Researcher: The target is chorismate mutase from an Elusimicrobiota bacterium, possibly one domain of it: MTPAQAKADLKRIRKGIDGVDDGVVNLLGRRRALVLRLAKAKKVLKIPIHDRGRETLLVERVKRLGKAKRLNPEFVEVVFRLIVMNSKEVQYHEAQ

The starting design is an 88-residue minibinder: GAAEDAAALARIGESVEAVAGSGLSAAEKRSAGWRLLLQLLRVYDEINDEREELFRRQGQPSPEEQAAIDRNIATIVRLIAEVIKLWQ

Predicted complex (target, then binder):
Amino acid sequence: MTPAQAKADLKRIRKGIDGVDDGVVNLLGRRRALVLRLAKAKKVLKIPIHDRGRETLLVERVKRLGKAKRLNPEFVEVVFRLIVMNSKEVQYHEAQ
Amino acid sequence: GAAEDAAALARIGESVEAVAGSGLSAAEKRSAGWRLLLQLLRVYDEINDEREELFRRQGQPSPEEQAAIDRNIATIVRLIAEVIKLWQ
């Protein structure tokens, strides 16, 4: 591979990563919309927002999916715990 | 409660500063940052255990309780950002 080929590859790959990042943000937006509907249902059913057991199952599932994609399970866990933290704040805010 | 949570966050903040100012390698700082991030998330879970009890007992936190919760969550978000700097 020549330096010119490497530069062209780099530009193309960065553009591809930008597209993936756009997709991730779009999916987080869709997830938030579902979380808002979930908050409404939980309020009617008087179900607590914070559920350690449900979170454990979620984390276990995403770690398995991540392993299938050769992702570090600890990384996947932290990412999803941050996503869930944001989701719970959205739900608690909606409950007020 | 909220005072205990604030004290825990202050101690984690001191640990973040100590790691940032240390002679640790970049890899060691990333590892320490990872552990600190998990500690912050554990405090967040404790805050939520307390929140759910307040919701169960009195319908919602009082304005003072909500303000204390909000301050602690803001501290967690700020410290998460500080921990992420250790990965760079």

Where do they meet?

Modeller: The binder's second helix, helped by its third, lies along a helical stretch of the target from Glu74 to Tyr92 and reaches the target loop at Pro48, Ile49 and His50. All structures and binding effects here are inferred by computation, not measured.

Researcher: Binder Ile76, on the third helix, rests against target Met85. What does Ile76Tyr do?

Modeller: Predicted affinity falls, so the start remains the running best. No reliable complex emerges; tyrosine may be too bulky here.

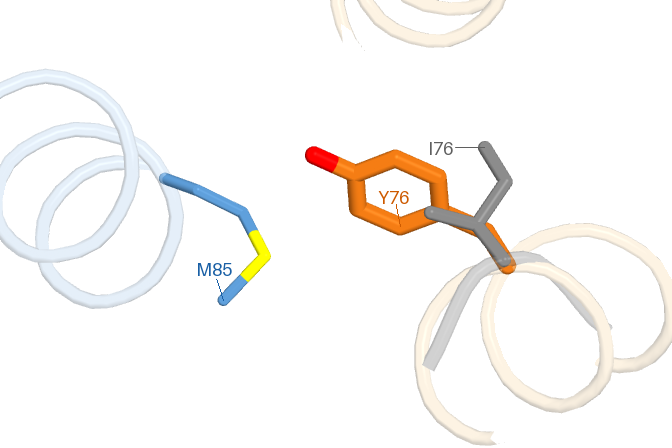
Ile76Tyr beside target Met85, with the old side chain gray, the new one orange and target residues blue. Throughout, dashed lines are the polar contacts of just the one model drawn; a bond that most other predictions lack is treated as absent in the text.

Researcher: And Arg42Asp, on the second helix, where arginine has no lasting target contact?

Modeller: Predicted affinity rises, making this the running best. Asp42 forms a salt bridge with target Arg81, and binder Leu38 gains contact with target Glu77 and Val78. Complementing the target's positive charge probably outweighs losses elsewhere, including binder Asp45's bridge to target Arg52.

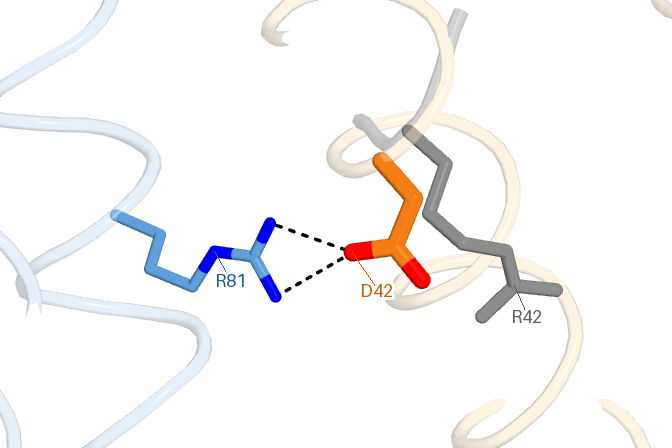
Arg42Asp beside target Arg81.

Researcher: What about Tyr44Arg + Glu52Tyr? Tyr44 lies against target Met85, Lys88 and Glu89, hydrogen-bonding to Glu89 and the Met85 backbone. Glu52 touches target Pro48 and hydrogen-bonds to Tyr92 and the backbone of Ile49 and His50.

Modeller: That mutant scores far below the running best and cannot be placed with confidence. Both hydrogen-bond networks may suffer, but their shares cannot be separated.

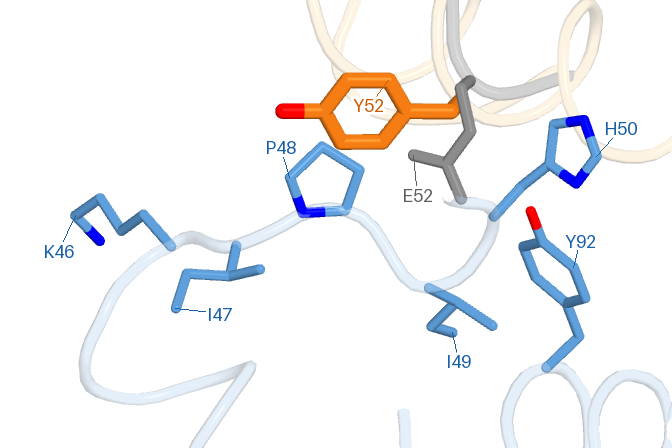
Glu52Tyr laid onto the earlier design's pose, near target Pro48, Ile49, His50 and Tyr92.

Researcher: Asp49Ser + Glu52Asp shortens that loop-binding glutamate and replaces Asp49, which hydrogen-bonds to target His50 and pairs with target Arg52. How does it fare?

Modeller: It is expected to be a much weaker binder, with no dependable pose. Serine lacks the charge for a salt bridge, and aspartate may not reach the loop.

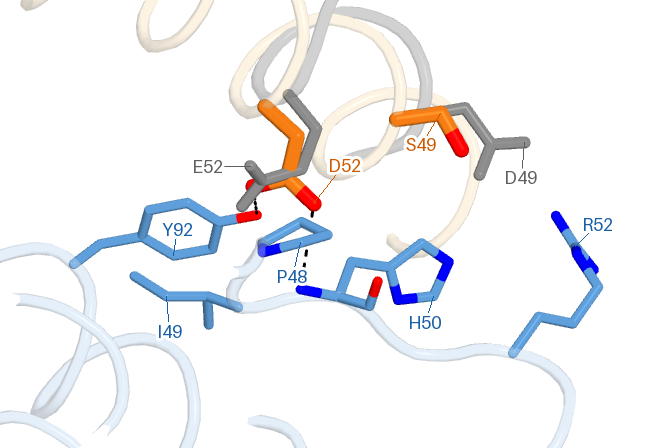
Asp49Ser + Glu52Asp with target Pro48, Ile49, His50, Arg52 and Tyr92.

Researcher: In Arg30Phe + Leu37Ile, the arginine has no steady partner and the leucine touches target Val78. What happens?

Modeller: The pair comes out ahead in the prediction and is carried forward. Ile37 still touches Val78, and Phe30 makes no consistent contact at this stage, so the contacts leave the gain unexplained.

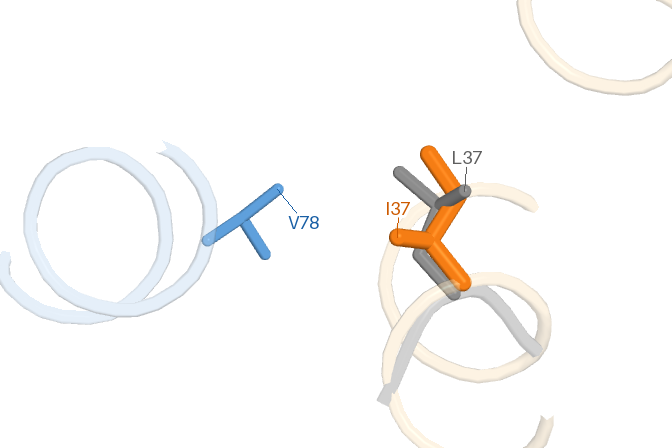
Leu37Ile beside target Val78.

Researcher: Binder Asn48 leans on target His50, while binder Asp49 engages target His50 and Arg52. What of Asn48Val + Asp49Glu?

Modeller: Predicted affinity falls sharply, and the placement is uncertain. Glutamate keeps the charge, so its extra length, valine's nonpolar branch, or both may fit poorly.

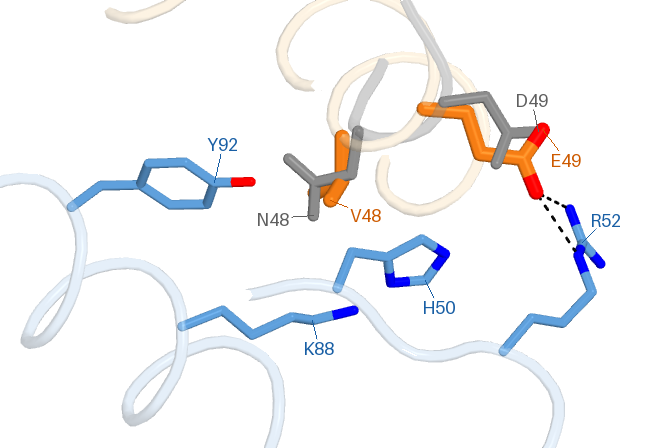
Asn48Val + Asp49Glu with target His50, Arg52, Lys88 and Tyr92.

Researcher: Asp49Arg + Arg51Val changes that same aspartate along with Arg51, which forms a salt bridge with target Glu89 and lies against Tyr92. The result?

Modeller: It is far inferior by the score, without a trustworthy pose. Arg49 probably repels target Arg52, and valine cannot pair with Glu89.

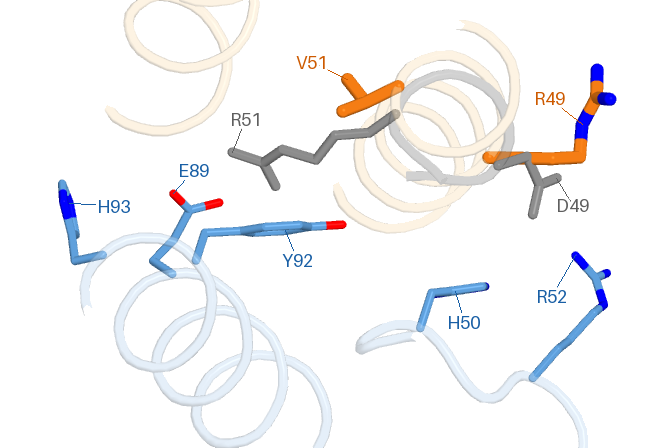
Asp49Arg + Arg51Val with target His50, Arg52, Glu89 and Tyr92.

Researcher: How about Asp42Gln + Glu52Tyr, changing the partners of target Arg81 and the target loop?

Modeller: It comes out far behind in the prediction. Gln42 only grazes Arg81, while Tyr52 touches target Pro48 but makes none of glutamate's hydrogen bonds. Binder Asp45 also loses its bridge to target Lys88. Together, these polar losses likely explain the drop.

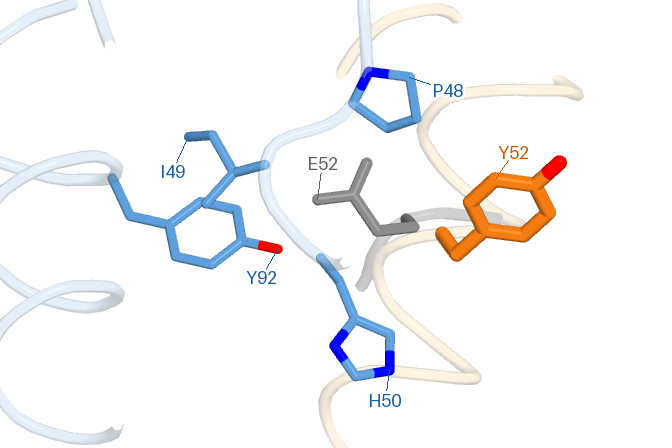
Glu52Tyr with target Pro48, Ile49, His50 and Tyr92.

Researcher: What does Asn48Ile do alone, at the contact with target His50?

Modeller: Predicted affinity falls steeply, and no clear binding arrangement appears. Like valine, isoleucine is nonpolar and branches near the backbone, which may suit this spot less than a small amide.

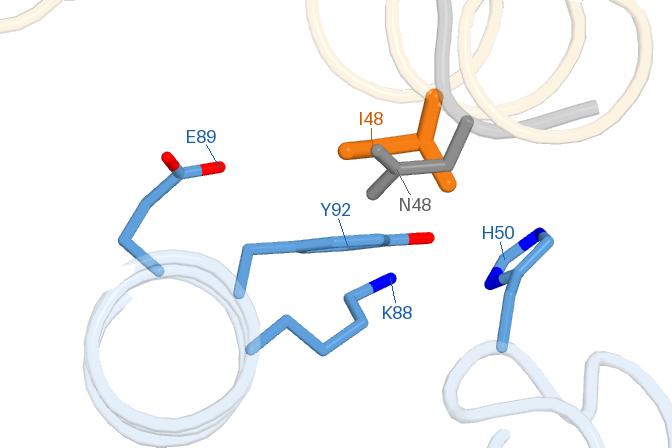
Asn48Ile among target His50, Lys88, Glu89 and Tyr92.

Researcher: And Arg51Tyr, replacing the arginine that meets target Glu89 and Tyr92?

Modeller: This mutant scores far below the running best, with its pose unresolved. A ring could in principle stack against Tyr92, but offers Glu89 no positive charge, suggesting that the salt bridge matters.

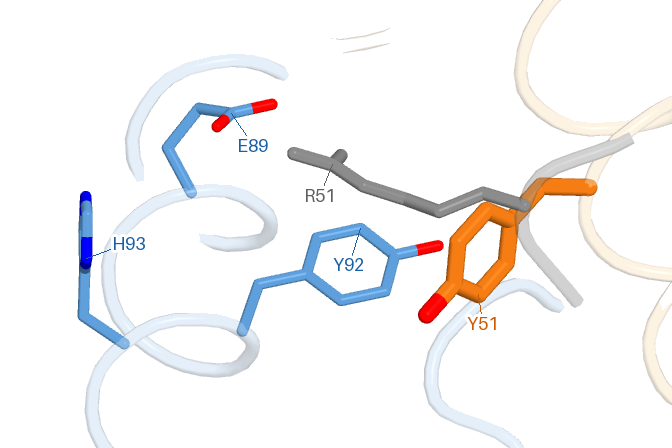
Arg51Tyr near target Glu89, Tyr92 and His93.

Researcher: Arg51Trp + Phe55Met changes that arginine and Phe55, which touches target Tyr92 and Gln96. What follows?

Modeller: A much weaker binder is expected, and its contacts cannot be assigned. The missing charge is again a plausible cause, though methionine may contribute.

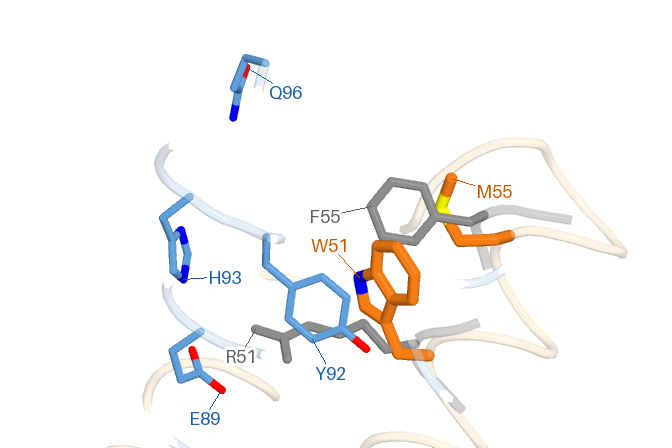
Arg51Trp + Phe55Met near target Glu89, Tyr92, His93 and Gln96.

Researcher: What about Glu52Asp by itself, where glutamate links the target's loop backbone and Tyr92?

Modeller: Predicted affinity falls a long way, leaving no convincing complex. The charge is unchanged and the side chain just one carbon shorter, so reach appears essential to those hydrogen bonds.

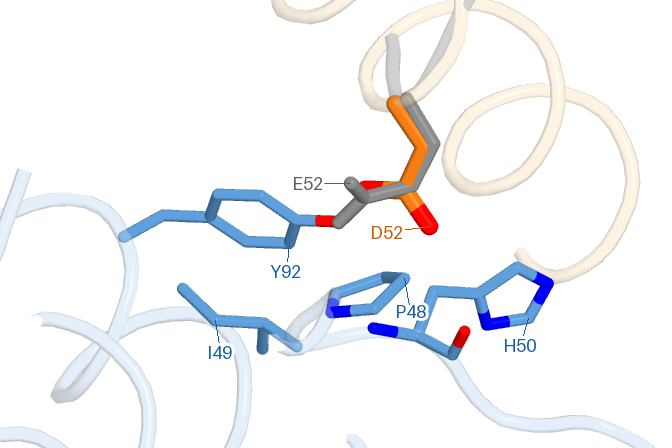
Glu52Asp laid onto the earlier design's pose, near target Pro48, Ile49, His50 and Tyr92.

Researcher: Asn48Trp puts an aromatic group where asparagine meets target His50. How does that compare?

Modeller: It is inferior by the score. Trp48 touches target Ile49, His50, Lys88 and Tyr92, but binder Asp45 loses its bridge to Lys88, and binder Asp49 its hydrogen bond to His50. The ring seems to gain packing at the expense of its neighbours' polar contacts.

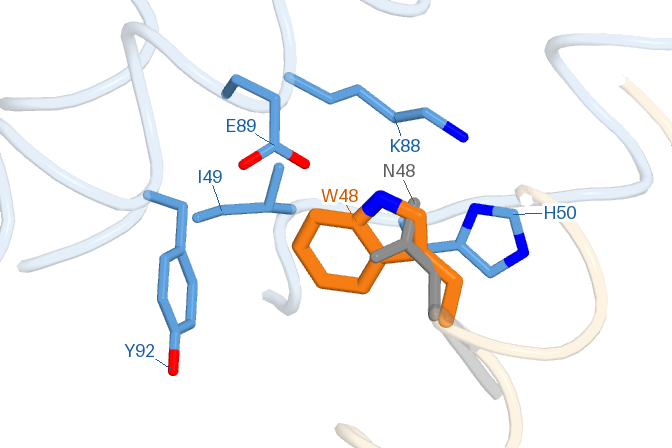
Asn48Trp among target Ile49, His50, Lys88 and Tyr92.

Researcher: And Asp49Ala + Glu52Pro, at the two acids that engage target Arg52 and the His50 loop?

Modeller: The mutant lands far behind in the prediction and has no reliable placement. Both carboxylates are gone, and proline may also distort the helix.

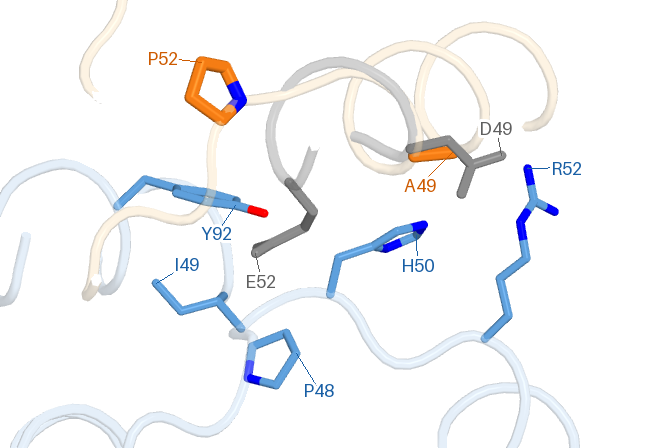
Asp49Ala + Glu52Pro laid onto the earlier design's pose, near target Ile49, His50, Arg52 and Tyr92.

Researcher: Arg51His + Ile80Gln changes target Glu89's partner and a third-helix residue that just brushes target Leu82. What is predicted?

Modeller: It scores far below the running best, with no settled pose. Histidine is shorter than arginine and mostly neutral, so it probably cannot sustain the bridge. The effect of Gln80 is not isolated.

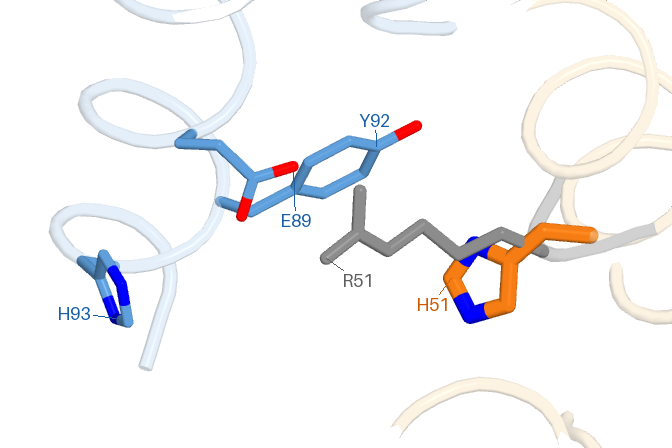
Arg51His near target Glu89, Tyr92 and His93.

Researcher: Binder Leu38 touches target Glu77 and Val78, and binder Phe55 touches target Tyr92 and Gln96. What does Leu38Gln + Phe55Ile do?

Modeller: It is superior by the score and becomes the running best. Gln38 stays against Val78 and hydrogen-bonds to target Glu77 and Arg81, while Ile55 retains Tyr92. Binder Glu46 also gains a bridge to target Arg52. An amide plausibly suits the charged surroundings of position 38, though neither change can take sole credit.

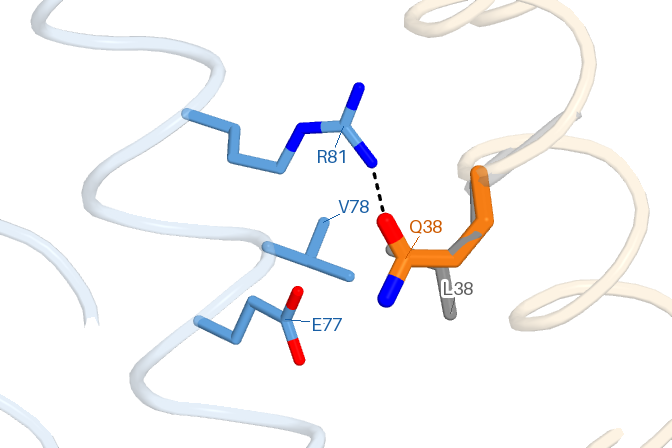
Leu38Gln with target Glu77, Val78 and Arg81.

Researcher: Tyr44Arg + Glu46Lys replaces that partner of target Arg52 and the tyrosine over target Met85, Lys88 and Glu89. How does it do?

Modeller: Predicted affinity falls heavily, and the complex is poorly defined. Lys46 may repel Arg52, while Arg44 gives up the ring and may bring like charge near Lys88.

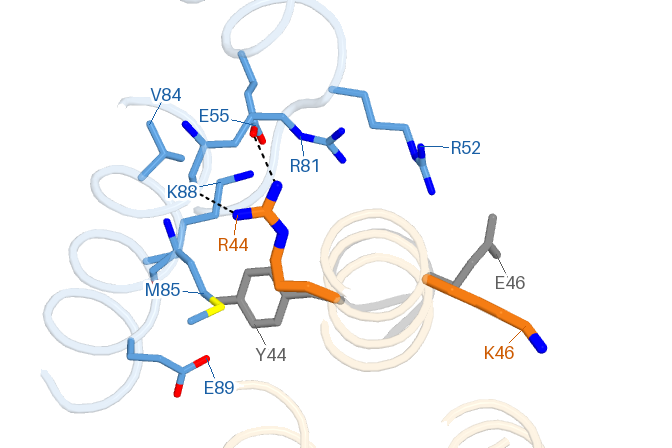
Tyr44Arg + Glu46Lys with target Arg52, Met85, Lys88 and Glu89.

Researcher: And Trp34Leu, where tryptophan sits against target Phe75 and Val78?

Modeller: It is expected to be a much stronger binder and is kept. Leu34 holds both contacts and adds target Glu74, while binder Gln38 now also nestles against target Glu77. The smaller hydrophobic side chain may let the helices fit together better.

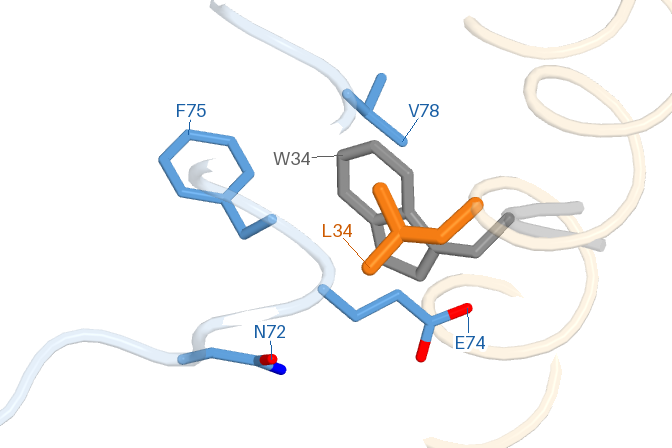
Trp34Leu with target Asn72, Glu74, Phe75 and Val78.

Researcher: Which design is best overall?

Modeller: The one carrying Arg30Phe + Trp34Leu + Leu37Ile + Leu38Gln + Arg42Asp + Phe55Ile: GAAEDAAALARIGESVEAVAGSGLSAAEKFSAGLRLIQQLLDVYDEINDEREELIRRQGQPSPEEQAAIDRNIATIVRLIAEVIKLWQ

It scores far above the start and has a confidently predicted interface, in which binder Phe30 now touches target Phe75.

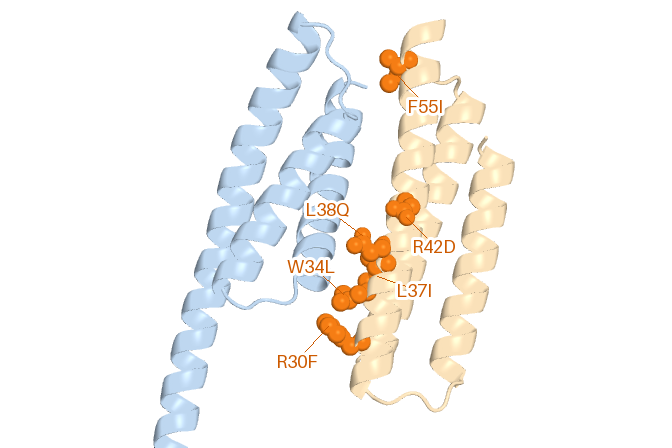
The final complex, with the target pale blue, the binder pale orange and side chains that differ from the start as orange spheres.

Researcher: So what does this target want from a binder?

Modeller: The predictions favor one long helix with hydrophobic side chains facing target Phe75 and Val78, notably leucine over tryptophan at binder position 34, alongside Phe30 and Ile37. Further along, they favor Asp42 opposite target Arg81, and probably Gln38 linking target Glu77 and Arg81.

Toward the other end, they favor keeping the binder's small, polar Asn48 against target His50, positive Arg51 against target Glu89, and Glu52, long enough to reach the target's loop backbone. Binder Tyr44, Glu46 and Asp49 also look worth keeping, though that evidence comes only from paired changes. They disfavor tyrosine at binder position 76, bulky or branched hydrophobic groups at 48, losing the charge at 51, and shortening or removing the acid at 52.